User: The target is a bacterial sulfite reductase, possibly just one domain of it, and the binder is an antibody Fv.

Target: MADKMSVEAIADAMFNIVKQYAGKKRYKAGDLTKEILSTYGDKVDKQDCKTAIRTLMDSGRCIYGYAGGSFIALPGTEGAAKG

Starting antibody: VH: QVQLVQSGAEVKKPGSSVKVSCKASGYTDPYGDISWVRQAPGQGLEWMGRIVLVIDIANYAQKFQGRVTITADKSTSTAYMELSSLRSEDTAVYYCARSDFFDLDYSDSGYWGQGTTVTVSS VL: QSVLTQPPSASGTPGQRVTISCSGSSSNIGANDVNWYQQLPGTAPKLLIYDNDDRARGVPDRFSGSKSGTSASLAISGLQSEDEADYYCAAYDTSLEGDVFGGGIKLTVL

Predicted complex (target, then binder):
């Protein structure tokens, strides 16, 4: 069995993707999940990805953005929702 | 899992208004949005507008601007669409459709209400 | 006239592969992802394909979507009688700031 990534490690990987592409590409939750599944294969699953995204949102590390569709944003970035 | 239940059929006179409700039963995502789509008899689907729940902002198709109001009551998990100045051409089935932010199972717009028939006749 | 263009009808026989087209513009399909909906007679629409080519939960893999430029396609392989329905493409349009639908296509299974 491959070693599983913790939810915290998945969240950190997702945060780094969002940070790297801030101002360049808007990531939907599904897009981010697909990228993580593709990168880490058997080490991750969809439910842990969902939990990781929820953790990022609940903690305020990422916030909701809307620009013709929902996306994950960094606090204080273009298109972030007023809440 | 989540079901959208709409209010019952309505028969209205021209010039009046109709308000259709759409209640979510089950768990719902606070970051979701709700669209209203109608379908006249024998016709295709027509998008009317959307409300983005977390920011409580609605936007409308230009055709309906000034006649439609979309609102949501988070405490009851219910959205509303009100269409005023009704005409016979507004006779249609009105659907609500919900898209949840955390729906990662490939059904991002998979929650549709059963539809509400509105008949406008004199 | 619908913003996205679909042929009004198509037909096929059981086991056949059919392809349903959807034509848009740079402000909708060219800029944004395409969804496909199935509507069986007397029922609400059901999401089949989202984000151009991803199948919704529970949708058989004989349904597939694709997008090229300002056009999109839905393919149904191994056609079955229960596939007889209306099919709609949809996308966000940045110029209109709202969703737009195709006019729908009636698929008949002979």
């Amino acid at each position: 069995m491959a070693d599983k990534m913790s939810v915290e490690a998945i969240a950190d990987a997702m945060f780094n993707i969002v940070k790297q592409y801030a101002g360049k590409k808007r990531y939907k939750a599904g897009d981010l999940t697909k990228e993580i599944l593709s990168t880490y294969g058997d080490k991750v699953d969809k439910q842990d990805c969902k939990t990781a995204i929820r953790t990022l949102m609940d903690s305020g590390r990422c916030i909701y953005g809307y620009a013709g569709g929902s996306f994950i944003a960094l606090p204080g970035t273009e298109g972030a929702a007023k809440g | 899992q989540v079901q959208l239940v709409q209010s019952g059929a309505e028969v209205k006179k021209p010039g009046s208004s109709v308000k259709v409700s759409c209640k979510a039963s089950g768990y719902t995502d606070p970051y979701g949005d709700i669209s209203w789509v109608r379908q006249a008899p024998g016709q295709g689907l027509e998008w009317m507008g959307r409300i983005v729940l977390v920011i409580d902002i609605a936007n409308y198709a230009q055709k309906f601007q000034g006649r439609v109001t979309i609102t949501a009551d988070k405490s009851t998990s219910t959205a509303y669409m009100e269409l005023s100045s009704l005409r016979s051409e507004d006779t249609a089935v009105y659907y609500c459709a919900r898209s949840d932010f955390f729906d990662l199972d490939y059904s991002d717009s998979g929650y549709w209400g059963q539809g509400t028939t509105v008949t406008v006749s004199s | 006239q619908s913003v996205l263009t679909q042929p009004p009808s198509a037909s096929g026989t059981p086991g056949q592969r059919v392809t349903i087209s959807c034509s848009g513009s740079s402000s909708n399909i060219g800029a944004n992802d395409v969804n496909w909906y199935q509507q069986l007679p007397g029922t609400a629409p059901k999401l089949l394909i989202y984000d151009n080519d991803d199948r919704a939960r529970g949708v058989p893999d004989r349904f597939s979507g694709s997008k090229s430029g300002t056009s999109a396609s839905l393919a149904i392989s191994g056609l079955q009688s229960e596939d007889e329905a209306d099919y709609y493409c949809a996308a966000y349009d940045t110029s209109l700031e709202g969703d737009v639908f195709g006019g729908g296509i009636k698929l008949t299974v002979l």

What is the site like?

Expert: It combines lysine-rich helices, strands bearing target Tyr64 and Tyr66, and neighboring loops. All structures and binding effects here come from computation, not measurement. Numbering runs sequentially along each chain, without an antibody scheme. Each mutant is compared with the parent, the best design so far.

User: Does heavy-chain Phe101 to Asn enhance binding?

Expert: No, it sharply reduces predicted binding. In the parent, this CDR-H3 ring lies against target Ala29, Met57, Tyr64, Ser70, Phe71 and Ile72. The mutant has no reliable pose, but a small polar amide probably suits this largely hydrophobic patch poorly.

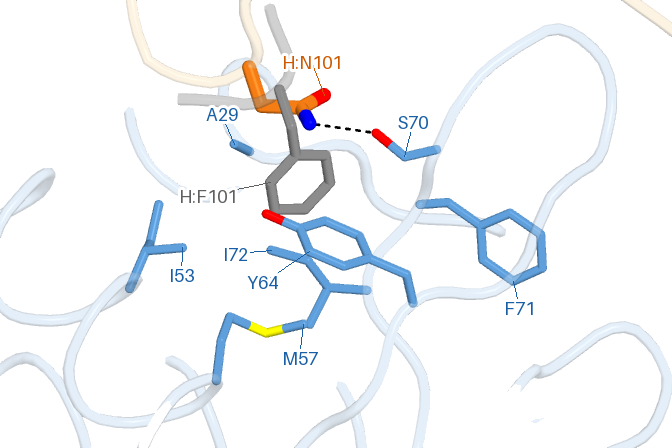
Heavy-chain Phe101 to Asn, with the old side chain gray, the new one orange, and target residues including Met57, Tyr64 and Ile72 blue. Throughout, dashed lines are the polar contacts of just the one model drawn; the description keeps to bonds found in a majority of the models.

User: Is a mutant with heavy-chain Val54 to Ile, Asp56 to Gly and Phe102 to Leu, plus light-chain Tyr92 to Asp, stronger or weaker?

Expert: Neither; it is predicted to be about on par, so the parent stays. The pose shifts, and heavy-chain Leu102 only grazes target Ile53 and Arg54, where Phe packs closely. Light-chain position 92 loses target Gly68, while heavy-chain Ile55 and Asn59 gain contacts with target Tyr66, perhaps compensating.

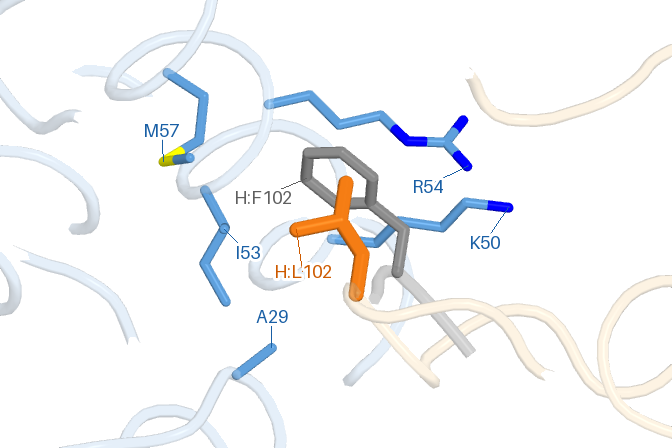
Heavy-chain Phe102 to Leu, beside target Lys50, Ile53, Arg54 and Met57.

User: What is the expected outcome of heavy-chain Pro30 to Lys and Ile55 to Arg?

Expert: Probably improved binding, and both edits carry forward. Heavy-chain position 30 has no stable contact either way, and Arg55 rests against target Ala81 as Ile does. The contacts don't explain the gain, though added positive charge may suit acidic target residues such as Asp58 and Glu78.

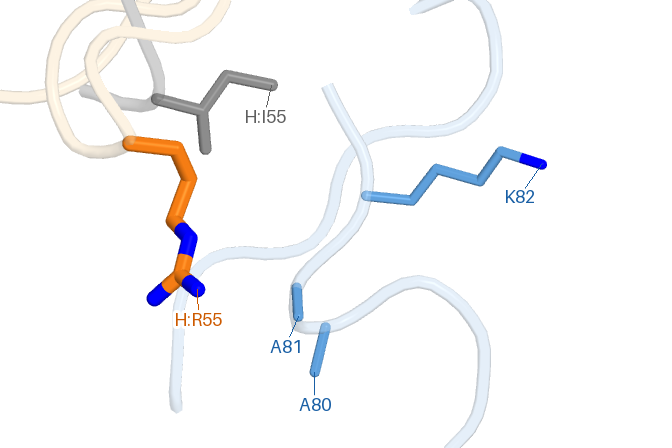
Heavy-chain Ile55 to Arg, near target Ala80, Ala81 and Lys82.

User: Heavy-chain Gly32 to Ser, Phe102 to Leu and Ser109 to Phe, with light-chain Asp54 to Asn: keep or toss?

Expert: Either, as predicted binding is about the same; the parent stays. Heavy-chain Leu102 keeps the helix contacts except target Met57, and light-chain Asn54 trades a salt bridge with target Lys34 for a hydrogen bond. New bonds from heavy-chain Lys30 and Tyr31 to target Asp58 may offset this.

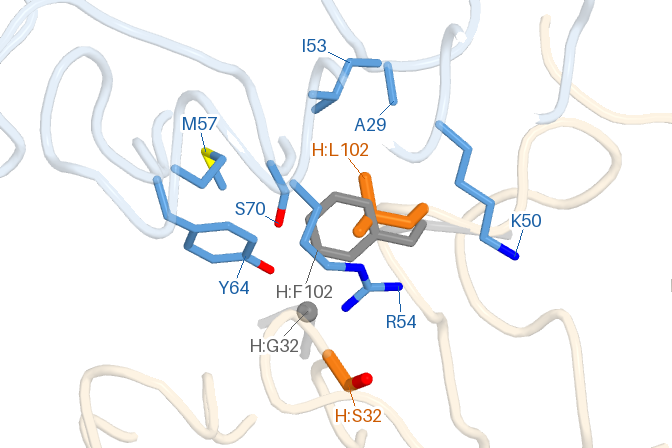
Heavy-chain Phe102 to Leu and Gly32 to Ser, with target Ile53, Arg54, Met57 and Tyr64.

User: Does the heavy-chain Val52 to Ile mutant retain less affinity than the parent?

Expert: No, its predicted affinity is about the same, and the parent stands. Both branched side chains lie against target Tyr64 and Tyr66, so the extra carbon finds no new partner here.

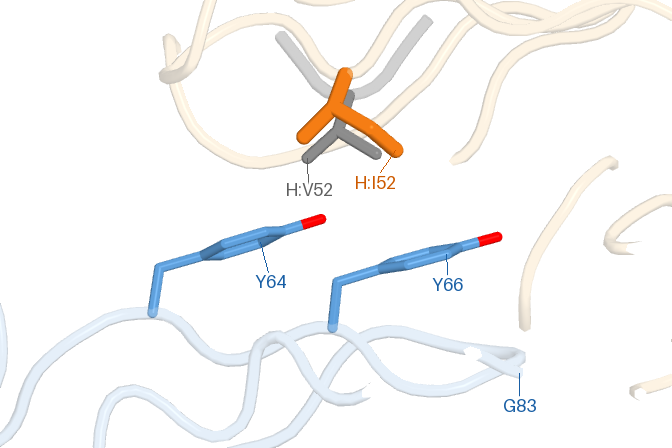
Heavy-chain Val52 to Ile, beside target Tyr64, Tyr66 and Gly83.

User: How does a mutant with heavy-chain Val52 to Ile and Arg55 to Ile, plus light-chain Asn32 to Ser and Ala56 to Pro, rank?

Expert: Level with the parent in predicted binding, so nothing carries forward. Both heavy-chain positions keep their partners, and neither light-chain position engages the target. Elsewhere, bonds to target Asp58 appear while heavy-chain Tyr27 loses its hydrogen bond to target Arg54.

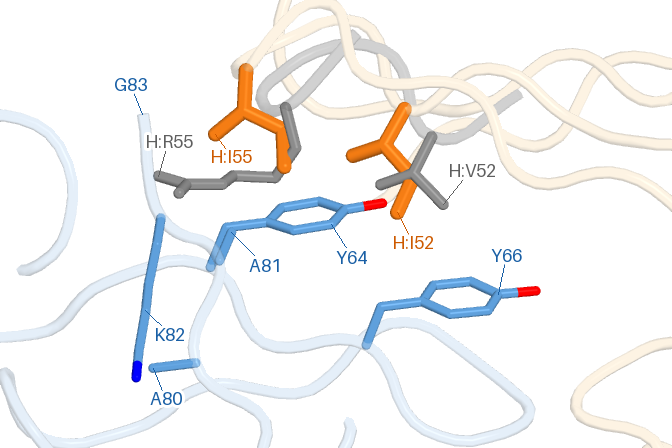
Heavy-chain Arg55 to Ile and Val52 to Ile, with target Tyr64, Tyr66 and Ala81.

User: Does combining heavy-chain Gly32 to Pro, Val52 to Ile, Val54 to Ile and Arg55 to Ile enhance binding?

Expert: No, it reduces predicted binding. The isoleucines preserve their positions' contacts, but heavy-chain Tyr31 comes away from target Met57 and Tyr64. The rigid proline next door may distort CDR-H1, although this mutant doesn't isolate it.

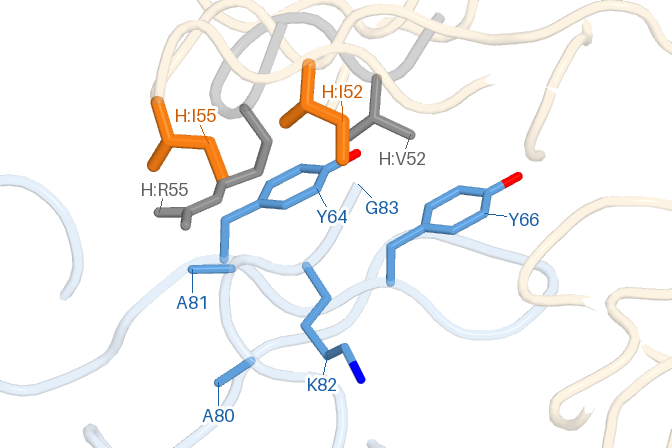
Heavy-chain Arg55 to Ile and Val52 to Ile, near target Tyr64, Tyr66 and Ala80 through Gly83.

User: With heavy-chain Gly32 to Ser, Phe101 to Leu and Phe102 to Leu, plus light-chain Asn32 to Tyr, is binding stronger or weaker?

Expert: Before that combination, there is a related one to compare with the parent: heavy-chain Gly32 to Ser, Arg55 to Ile and Phe102 to Leu, plus light-chain Thr94 to Ser. It is predicted to be neither stronger nor weaker, and isn't kept. Heavy-chain Leu102 again gives up target Met57, while heavy-chain Lys30 and Tyr31 bond to target Asp58, plausibly an even trade. Light-chain position 94 makes no lasting contact either way.

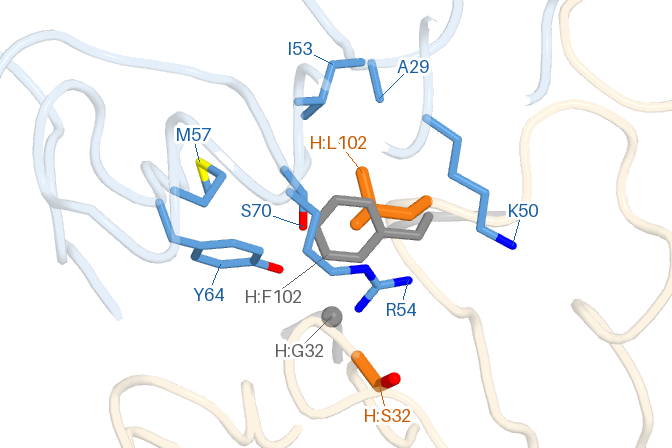
Heavy-chain Phe102 to Leu and Gly32 to Ser, beside target Lys50, Ile53, Arg54 and Tyr64.

User: And what is the expected outcome of heavy-chain Gly32 to Ser, Phe101 to Leu and Phe102 to Leu, plus light-chain Asn32 to Tyr?

Expert: Probably improved binding, and this becomes the parent. Light-chain Tyr32 reaches target Arg26 and Ala67, where Asn has no stable contact. Heavy-chain Leu101 keeps a hydrophobic side chain against target Met57 and Tyr64, and heavy-chain Tyr31 gains hydrogen bonds to target Asp58 and the Met57 backbone. The new tyrosine's broad ring may supply the gain, but no edit is isolated.

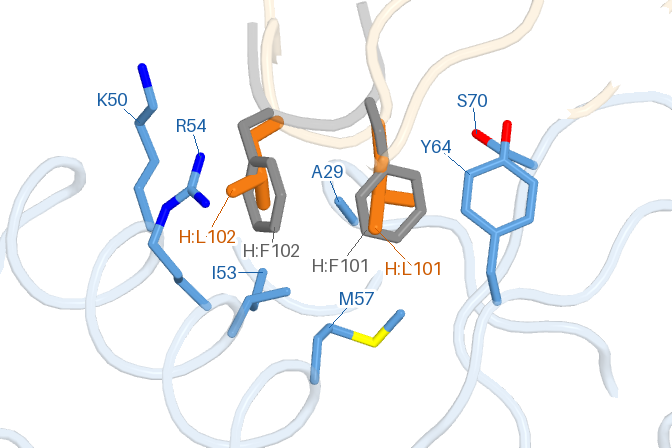
Heavy-chain Phe101 to Leu and Phe102 to Leu, with target Ile53, Arg54, Met57 and Tyr64.

User: Heavy-chain Asp29 to Leu, Tyr31 to Arg, Ile57 to Leu and Leu101 to Ile: keep or toss?

Expert: Toss; predicted binding worsens greatly. The edits remove the acid that pairs with target Arg54 and the tyrosine that engages target Met57, Asp58 and Tyr64. Those losses may be responsible, but no dependable pose emerges to show it.

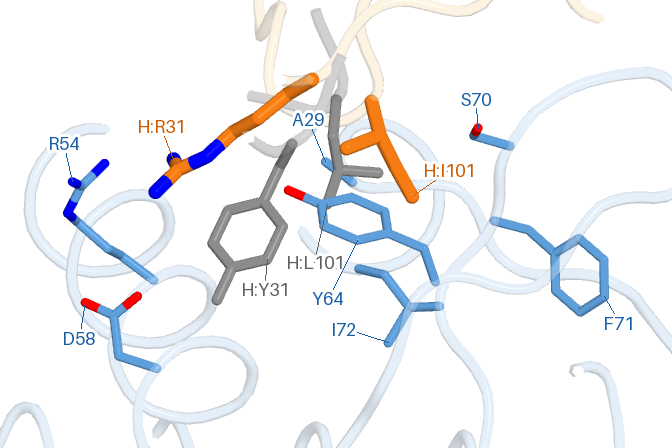
Heavy-chain Leu101 to Ile and Tyr31 to Arg, near target Arg54, Asp58 and Tyr64.

User: Does reverting heavy-chain Leu101 to Phe and Leu102 to Phe leave less affinity?

Expert: No, modelled affinity is about the same, and the leucines stay. Heavy-chain Phe101 additionally reaches target Ile53, Phe71 and Ile72, and the heavy-chain Phe102 backbone bonds to target Lys50. These extra contacts bring no clear benefit, suggesting that leucine already supplies enough hydrophobic surface.

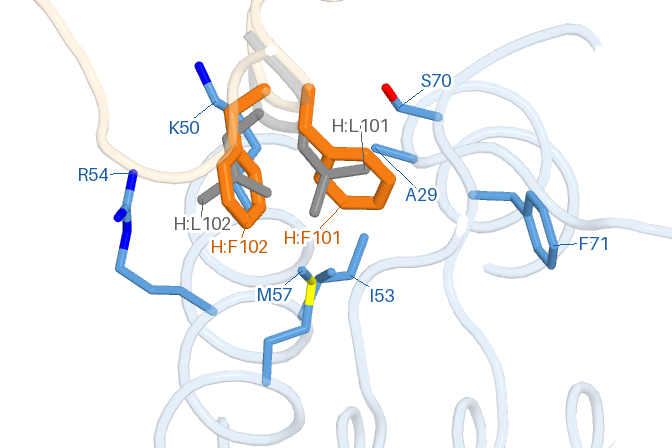
Heavy-chain Leu101 to Phe and Leu102 to Phe, with target Lys50, Ile53, Met57 and Phe71.

User: Where does a mutant with heavy-chain Tyr31 to Leu, Val52 to Tyr and Leu102 to Trp, plus light-chain Asp33 to Trp, rank?

Expert: Far below the parent in predicted binding. Heavy-chain Leu31 loses the tyrosine's hydrogen bonds and merely brushes target Tyr64. Light-chain Trp33 lies against target Arg26 but forfeits the salt bridge to target Lys28. The pose shifts, possibly to accommodate the bulky new rings.

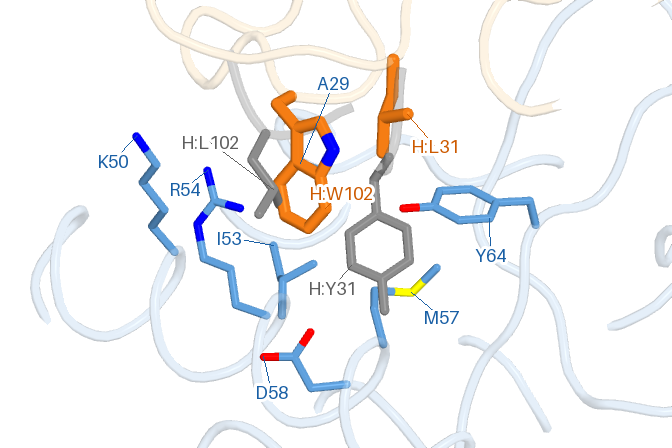
Heavy-chain Leu102 to Trp and Tyr31 to Leu, beside target Ile53, Arg54, Asp58 and Tyr64.

User: Does heavy-chain Arg50 to Lys, with light-chain Asp33 to Thr, Asp51 to Arg and Asp54 to Asn, enhance binding?

Expert: No, computed binding falls. Light-chain Arg51 turns a like-charge encounter with target Asp31 into a salt bridge, but the light chain's bridges to target Lys28 and Lys34 vanish. Heavy-chain Lys50 also lacks arginine's packing against target Tyr66. Together these losses probably outweigh the new pairing.

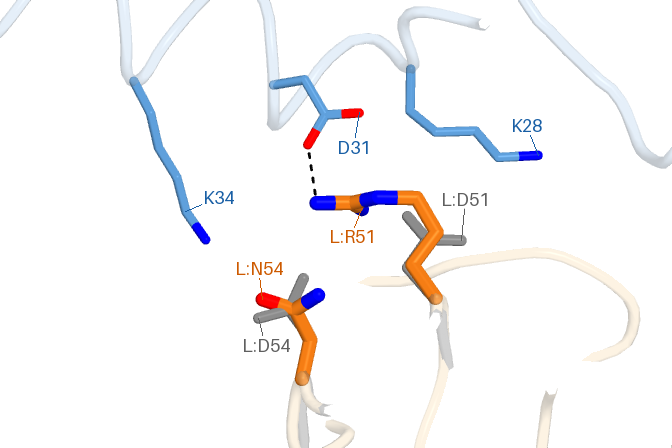
Light-chain Asp51 to Arg and Asp54 to Asn near target Lys28, Asp31 and Lys34, with the parent laid onto the mutant's pose.

User: Is a mutant with heavy-chain Tyr31 to Ile, Ser32 to Lys, Leu102 to Tyr and Asp105 to Gln stronger or weaker?

Expert: Much weaker, by prediction, and it cannot be placed reliably. Losing heavy-chain Tyr31's contacts with target Met57, Asp58 and Tyr64 is one plausible cause. Removing an acid near target Lys46 or crowding the interface with larger side chains could also contribute.

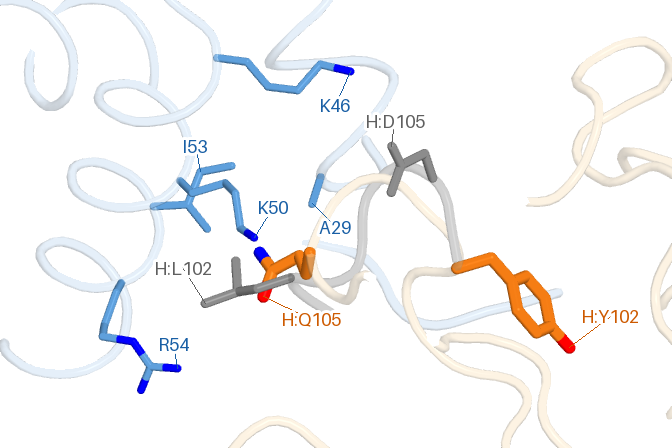
Heavy-chain Leu102 to Tyr and Asp105 to Gln near target Lys46, Lys50 and Arg54, with the mutant laid onto the parent's pose.

User: What is the expected outcome of heavy-chain Val52 to Ile in the current parent?

Expert: Probably improved binding, and the edit is kept. Here Val touches only target Tyr64, whereas Ile also reaches target Tyr66 and Ala81. In the earlier parent Val already contacts both tyrosines, which may explain why the same edit is neutral there.

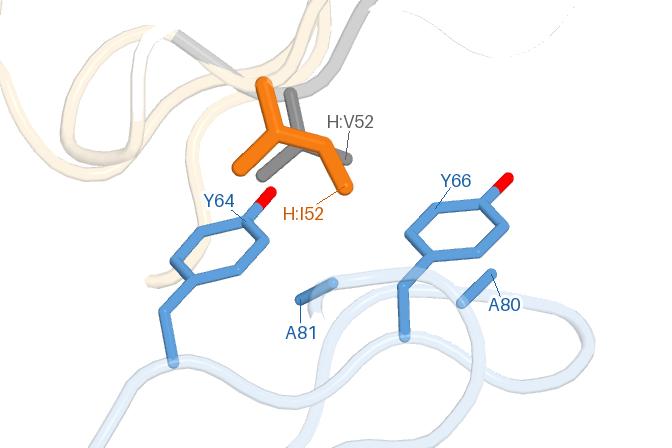
Heavy-chain Val52 to Ile, with target Tyr64, Tyr66, Ala80 and Ala81.

User: Which design is best overall?

Expert: This last mutant, which has a confidently modelled interface and is predicted to bind far better than the start. It carries heavy-chain Pro30 to Lys, Gly32 to Ser, Val52 to Ile, Ile55 to Arg, Phe101 to Leu and Phe102 to Leu, plus light-chain Asn32 to Tyr.

Final antibody: VH: QVQLVQSGAEVKKPGSSVKVSCKASGYTDKYSDISWVRQAPGQGLEWMGRIILVRDIANYAQKFQGRVTITADKSTSTAYMELSSLRSEDTAVYYCARSDLLDLDYSDSGYWGQGTTVTVSS VL: QSVLTQPPSASGTPGQRVTISCSGSSSNIGAYDVNWYQQLPGTAPKLLIYDNDDRARGVPDRFSGSKSGTSASLAISGLQSEDEADYYCAAYDTSLEGDVFGGGIKLTVL

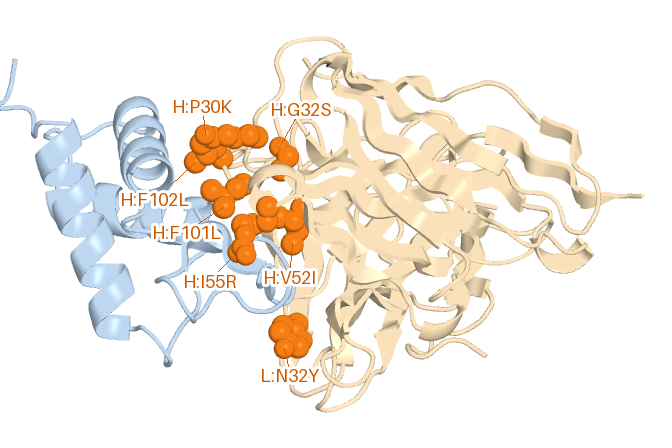
The final complex, with the target pale blue, the binder pale orange and side chains that differ from the start as orange spheres.

User: What does this target want from a binder?

Expert: The predictions favor a hydrophobic center: Leu or Phe at heavy-chain positions 101 and 102, around target Tyr64 and Ile53, and heavy-chain Ile52 across target Tyr64 and Tyr66. They also favor designs with heavy-chain Tyr31, which both packs and hydrogen-bonds, and light-chain Tyr32 against target Arg26 and Ala67.

Around that center, they favor complementary charges. Light-chain Asp33, Asp51 and Asp54 face target Lys28 and Lys34, while heavy-chain Asp29, Lys30 and Arg55 pair with target Arg54, Asp58 and Glu78, respectively.

They most clearly disfavor Asn at heavy-chain position 101. On the less certain evidence of combined edits, they also argue against replacing heavy-chain Tyr31, putting proline just after it, or stripping the light chain's interface acids.